The target is a PAS domain-containing protein: MTDINLKGGKLSIEQLNTIFETIPVEFDFVDENDIIRWSSANRHRLFKRTDADLGKHVLEVHPGHSQNHVKQVLHDMHSGDRDSISIMIKHHGQPVNIAFYALRDDQNKYLGCVEVTQDVSKQQAKGSFWRNIMQVLHKK

The starting binder is a nanobody, numbered sequentially rather than by an antibody scheme: DVQLQESGGGLVQAGGSLRLSCAASGSTISKRATGWWRQAPGKEREFVARIFGEDFKYLADSVKGRFTISIDSAENTLALQMNRLKPEDTAVYYCFAASYDEYWGQGTQVTVSS

Co-folded model of the target and the binder:
């Protein structure tokens, strides 16, 4: 049987892989031990991941200045004090949103954390468009 | 292959202390998420403590303030200092290490008498 039963329906493994290859959102999953177990195989990744990253602790791929922030976010997610956080950074001149979401089962047991990364240039351009329209409307 | 060898279990009176040790071979313990789980008779295995590096630690609420987890990088060993022990801490304690694969020790019995 090649189908995976999910809440909300069924997908083949091929359909599931193709969804993550196609959409312009990157996912990186760390388990309850903060170990990288899966990364989406997007056709065009902002932050490249290889099979060599699987099995690494998430702090190994967030070195330097950001590591203390990642430590605090992880600590808060493990304790239950935080369910999510997002930050905006510049990556190669583009606005990139990086969000972390705690994953919990029906008994509220911590299953791990997913990092969600997206280039939001198009979204910011739409916001600038509406801001410019509002400025034109108020010039009078 | 990573191999884990536990020591330090035993019988102790309530209010007492015990120190568990876990020697690792086949990998550098500070580069892994390592820690301790325990299993009481008739219960599911439950999380006790985890450490990465020397300073990123997490302990279960039931043992916070009583247990301390640490790594000796020079000896490549993991330790669990257990203070103010209670009868409900009675369990088999398992050392674990997680990377690409998960590795488990054989377990060491801790018995806390009232």
């Amino acid at each position: 049987m090649t189908d995976i039963n999910l809440k909300g329906g069924k997908l083949s493994i091929e359909q599931l892989n193709t969804i993550f290859e196609t959409i312009p959102v990157e996912f990186d999953f760390v388990d309850e031990n903060d170990i990288i177990r899966w990364s989406s195989a997007n056709r065009h990744r902002l932050f490249k991941r290889t099979d060599a990253d699987l099995g690494k602790h998430v702090l190994e791929v967030h070195p330097g200045h950001s590591q203390n922030h990642v430590k605090q976010v992880l600590h808060d997610m493990h304790s239950g004090d935080r369910d999510s956080i997002s930050i905006m950074i510049k990556h190669h001149g583009q606005p990139v949103n990086i969000a972390f979401y705690a994953l919990r089962d029906d008994q509220n047991k911590y299953l791990g954390c997913v990092e969600v990364t997206q280039d939001v240039s198009k979204q910011q351009a739409k916001g600038s468009f509406w801001r410019n329209i509002m400025q034109v409307l108020h010039k009078k | 292959d990573v191999q884990l060898q536990e020591s330090g279990g035993g019988l102790v009176q309530a209010g007492g202390s015990l120190r568990l040790s876990c020697a690792a071979s086949g990998s550098t313990i500070s580069k892994r998420a390592t820690g301790w789980w325990r299993q009481a008779p008739g219960k599911e295995r439950e999380f006790v403590a985890r450490i990465f590096g020397e300073d990123f630690k997490y302990l279960a609420d039931s043992v916070k303030g009583r247990f301390t987890i640490s790594i000796d990088s020079a000896e490549n060993t993991l330790a669990l200092q257990m203070n103010r022990l209670k009868p409900e801490d009675t369990a088999v304690y398992y050392c674990f290490a997680a990377s690409y694969d998960e590795y488990w020790g054989q377990g060491t019995q801790v018995t806390v008498s009232s």

All structures and binding effects described here are predicted by computation, and none has been measured.

The first variant carries R50K and Y58F, both in the binder's CDR2, and ranks about level with the starting design. The shorter lysine keeps the hydrogen bond to the backbone of target E32 but lets go of N33 and H78. Without its hydroxyl, residue 58 loses a hydrogen bond to the target's H78 backbone and lies against H75 and H78 instead of H78 and S79. The lost bonds may matter little, or the mutations may offset each other. The starting design stays.

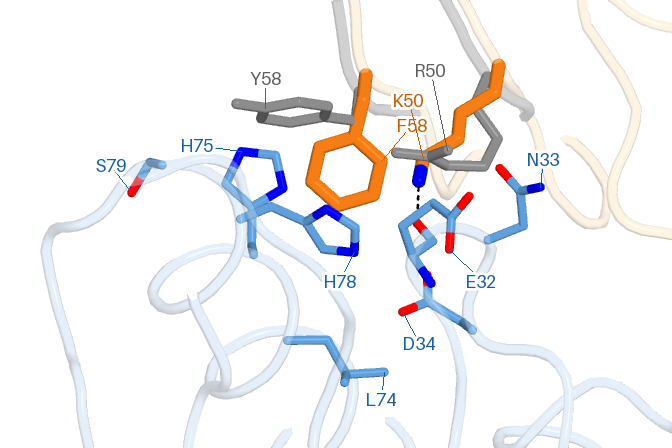
Y58F and R50K near target E32, N33, H75 and H78, with old side chains in gray, new ones in orange and target residues in blue. Only one of the repeated predictions is pictured each time, with dashes for its possible hydrogen bonds; the discussion ignores those that don't recur across predictions.

With K31Y and A33S in CDR1, computed binding goes down sharply. Binder K31 only grazes target E60, while A33 rests against target N33 and I35. Serine may be too polar beside that isoleucine, or tyrosine too bulky, but the variant cannot be placed reliably on the target, so neither idea can be checked.

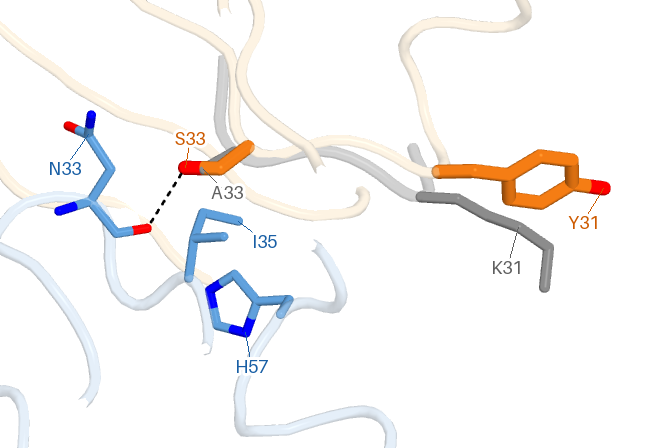
A33S and K31Y, shown with target N33, I35 and H57.

Next come F56V in CDR2 and S99T in CDR3, and the variant ranks far lower. Its binding mode is uncertain. Binder F56 normally spans target H57, L59, K71 and L74, a patch that valine is probably too small to cover. S99 bonds to target R37 through its backbone, which threonine retains, though the added methyl could crowd it.

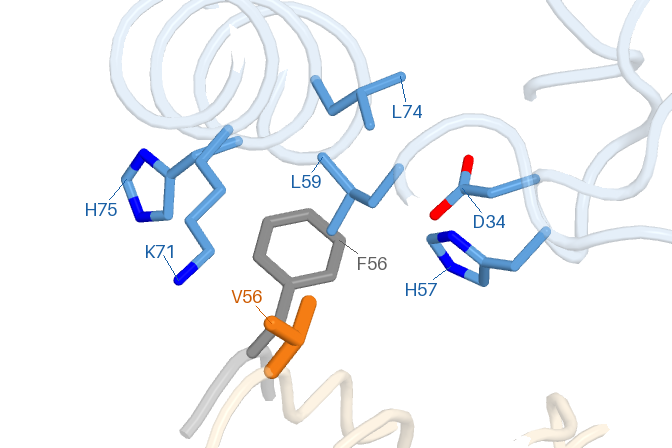
F56V among target H57, L59, K71 and L74.

Pairing A33V with Y58F gives a better predicted binder. Valine extends the binder's nonpolar surface, staying on target I35 and trading N33 for H57. F58 settles against L74, H75 and H78 on a target helix. Nearby, binder R50 gains a salt bridge to target D34, and binder F56 reaches H75. Closer nonpolar packing plausibly explains the gain, though the credit cannot be divided. This becomes the best design so far.

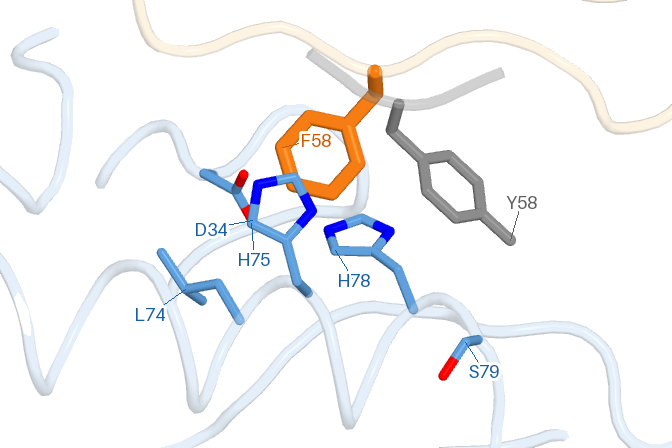
Y58F beside target L74, H75 and H78.

On that background, R50T with F56W ranks much worse, and no dependable complex emerges. Threonine is uncharged and probably too short to replace the arginine's links to target E32, D34 and H78. Tryptophan is still aromatic, but may be too large for the space F56 occupies between target L59 and L74.

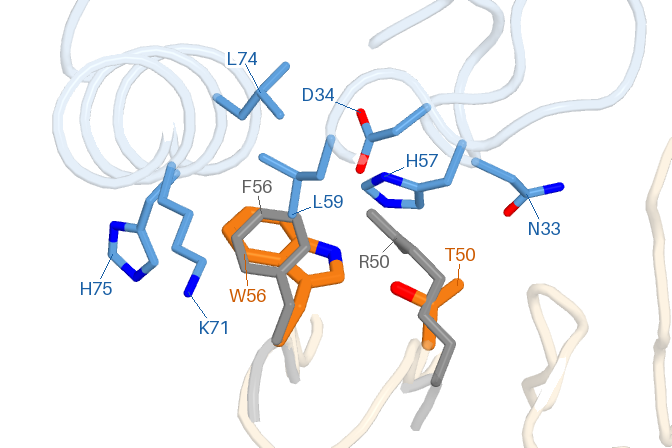
F56W and R50T, with target N33, D34, L59 and L74.

Predicted affinity is far lower for F56R combined with E102Y in CDR3. Arginine would bring a positive charge into a partly nonpolar patch next to target K71. Tyrosine would give up binder E102's salt bridge to target R37, while also removing a negative charge near target D31. These are inferences from the old contacts, since the variant finds no convincing position.

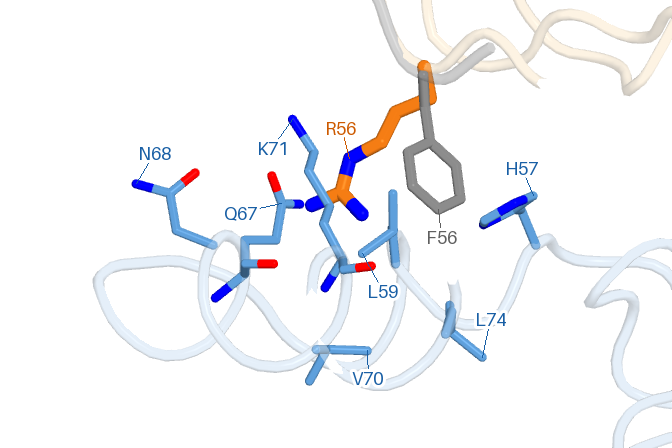
F56R, laid onto the earlier design's pose, near target H57, L59, K71 and L74.

When CDR3 takes F96Y and E102K, computed binding goes up. Binder F96 only brushes target N33, whereas tyrosine's hydroxyl forms a hydrogen bond with it. Reversing the charge at 102 exchanges the bridge to target R37 for one to E32 and ends the likely repulsion from D31, so lysine seems to suit this acidic stretch. Binder Y100 also gains packing with target R37 and G55, although R50 loses its bridge to D34 and S99 its bond to R37. Both mutations are carried forward.

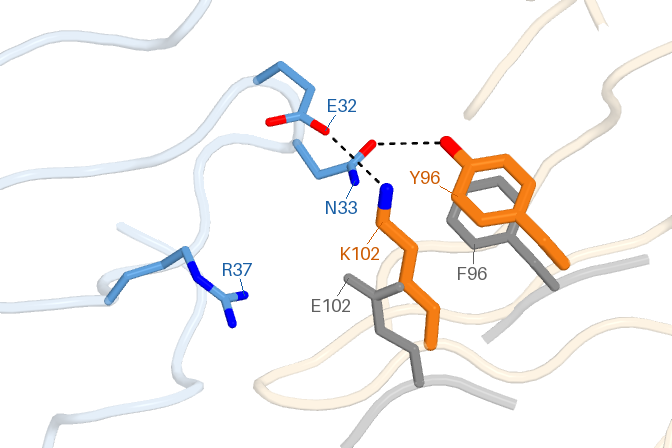
E102K and F96Y, with target E32, N33 and R37.

A variant with F52P in CDR2 and Y96N is a much poorer predicted binder. The ring of binder F52 covers target H57, L59 and E60, and proline would remove that cover while constraining the loop's backbone. Asparagine may be too short to reach target N33 as Y96 does. With no trustworthy model of the complex, either could be responsible.

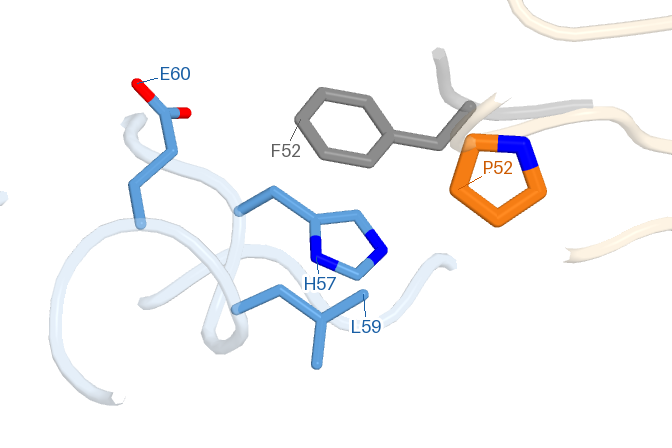
F52P, laid onto the earlier design's pose, beside target H57, L59 and E60.

R32L in CDR1 together with R50K ranks higher. Lysine keeps the hydrogen bond to the target's E32 backbone and takes N33 as a partner in place of H78. Neither arginine nor leucine at binder position 32 holds a lasting contact with the target, so the contacts cannot explain any part it plays. R50K has also appeared in a pair that changed little, so its contribution is uncertain. This is now the best design so far.

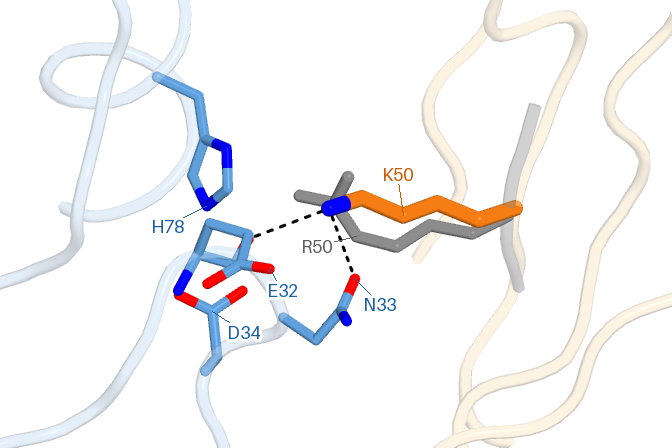
R50K near target E32, N33, D34 and H78.

Introducing F56Y and F58I sends computed binding steeply down. Y56 still meets target H57, L59, K71 and L74, but no longer H75. Isoleucine at 58 also loses H75 and holds only H78. The binder's two phenylalanines appear to cover this helix better than a more polar ring and a smaller, branched side chain do.

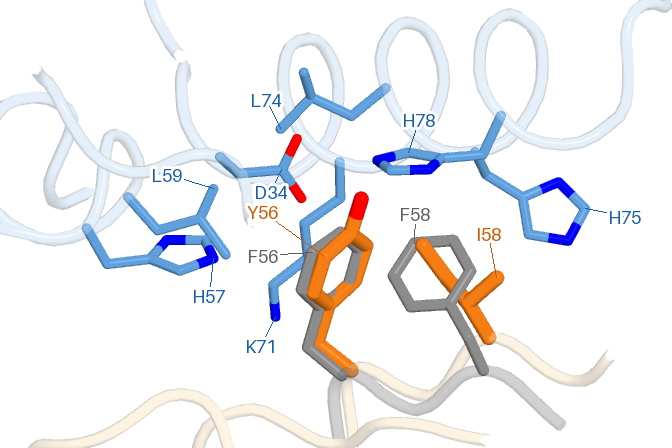
F56Y and F58I, with target L59, K71, L74, H75 and H78.

Restoring two original residues, with K50R and F58Y, makes the design rank worse. Arginine bonds to target E32 and N33 just as lysine does. Tyrosine stays against target H75 and H78 and even adds a hydrogen bond to D34, while binder V33 shifts from target N33 to H57. The contacts offer no clear reason for the drop, but an extra hydrogen bond evidently does not guarantee a higher rank.

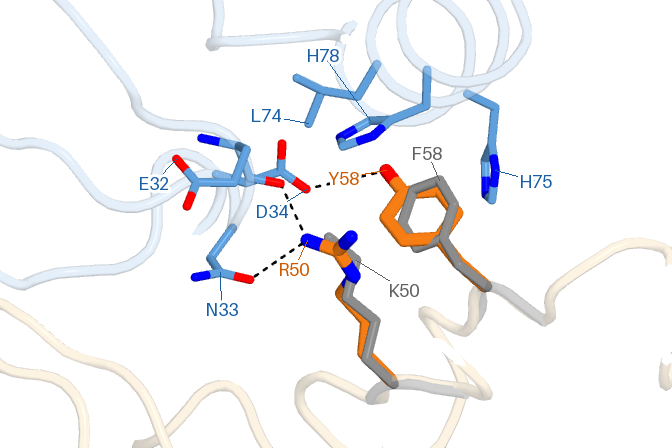
F58Y and K50R, with target E32, N33, D34, H75 and H78.

For F56Y paired with S99L, predicted affinity is much lower. Serine and leucine at binder position 99 both only skim target I35, R37 and G55. The clearer change is at 56, where tyrosine loses target L74 as well as H75. Its hydroxyl may keep the ring from seating fully against the helix, although a cost from leucine cannot be excluded.

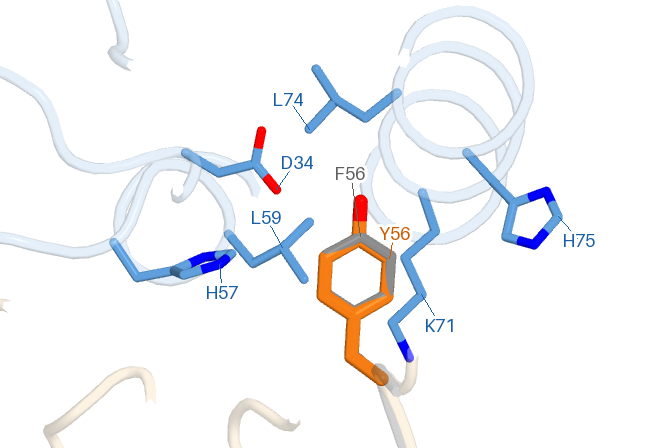
F56Y among target H57, L59, K71, L74 and H75.

The combination of F58N and Y96E ranks far lower. Asparagine forms a hydrogen bond to target H75, but gives up the ring's broad contact with H75 and H78. Binder Y96 touches target N33 only lightly in the best design so far, and glutamate makes no stable contact, while binder A98 also loses N33. Reduced packing and an added negative charge near the target's acidic stretch are both plausible costs.

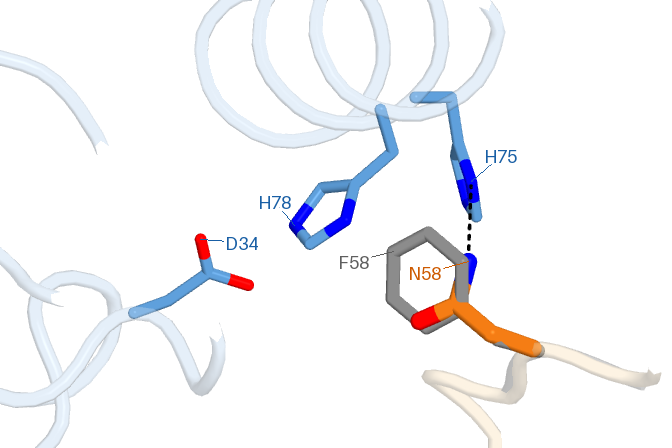
F58N beside target D34, H75 and H78.

V33L with F58Y yields a poorer predicted binder. The longer leucine keeps target N33 and reaches H57 but leaves I35, which suggests that compact valine fits this spot better. Y58 retains its packing and adds a hydrogen bond to target H78. Once again, that extra bond comes without an overall gain, perhaps because the hydroxyl must shed water to make it.

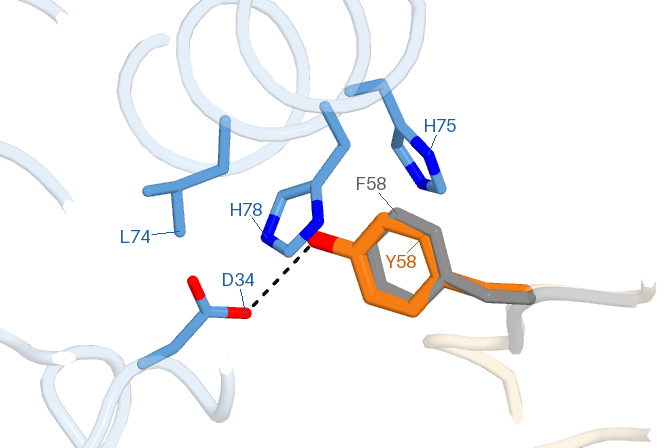
F58Y near target L74, H75 and H78.

With D55Y in CDR2 and Y100V in CDR3, the design ranks much worse. Tyrosine at 55 replaces a salt bridge to target K71 with a glancing touch. Valine at 100 keeps backbone hydrogen bonding to target R37 but loses the ring's packing against R37, L54 and G55. Binder F52 and F56 also slip off target L59 and H57, respectively. New links from binder K50 to target D34 and H78 apparently cannot make up for these losses.

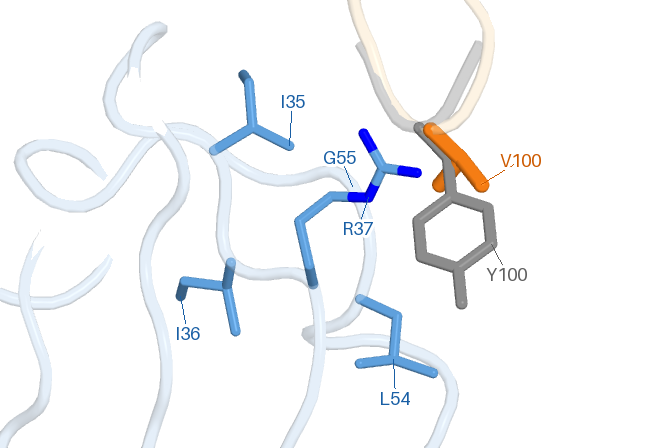
Y100V with target R37, L54 and G55.

Computed binding goes down when K50R is joined by K102E. Arginine keeps the bond to the target's E32 backbone and exchanges N33 for a salt bridge to D34 and a hydrogen bond to H78. Glutamate at 102 loses the bridge to target E32 and merely brushes N33. The result fits a preference for positive charge at 102, though it does not separate the two mutations.

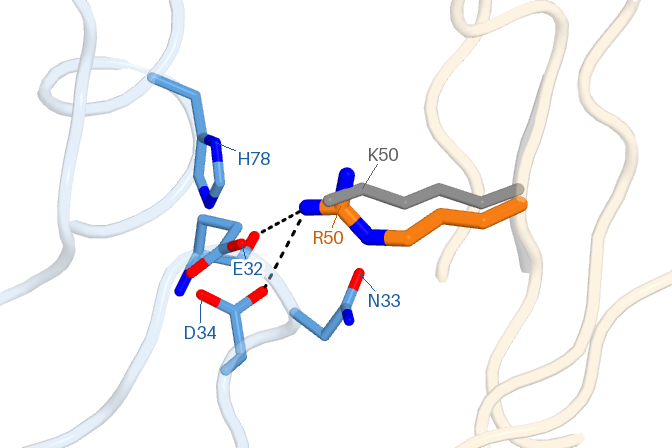
K50R near target E32, N33, D34 and H78.

The best design overall carries R32L, A33V, R50K, Y58F, F96Y and E102K. It ranks far higher than the starting nanobody, and its predicted interface is of moderate confidence.

Its sequence is: DVQLQESGGGLVQAGGSLRLSCAASGSTISKLVTGWWRQAPGKEREFVAKIFGEDFKFLADSVKGRFTISIDSAENTLALQMNRLKPEDTAVYYCYAASYDKYWGQGTQVTVSS

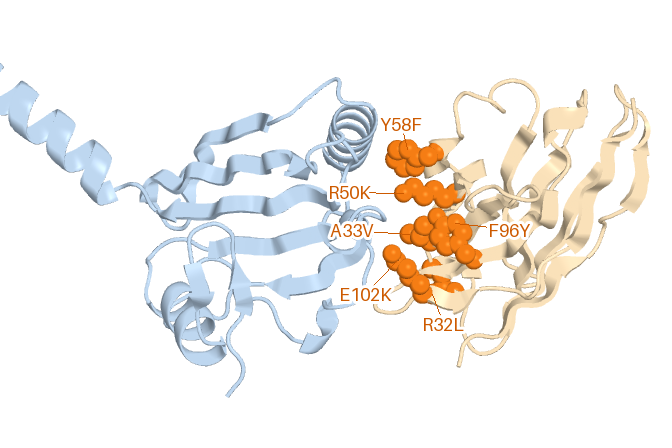
The whole final complex, with the target in pale blue, the binder in pale orange and side chains that differ from the start as orange spheres.

So what does this target want from a binder? Because mutations always come in pairs, each preference is an inference. The predictions favor an aromatic CDR2, with F52 over target H57, L59 and E60, F56 reaching from H57 and L59 to K71, L74 and H75, and F58 against H75 and H78. Phenylalanine at 56 looks especially important, since every variant that replaces it ranks far lower. In CDR3, they favor the ring of Y100 across target R37, L54 and G55, and in CDR1 a compact nonpolar residue, V33, against target N33 and I35.

Around this packing, the predictions favor an acidic residue at binder position 55 facing target K71, and lysines at 50 and 102 facing the loop that holds target E32 and N33. Binder Y96 and L32 belong to successful pairs, but have little or no direct contact in the final model. They argue against shrinking the aromatic side chains, placing negative charge near the target's acidic stretch, and sacrificing ring packing for an extra hydrogen bond.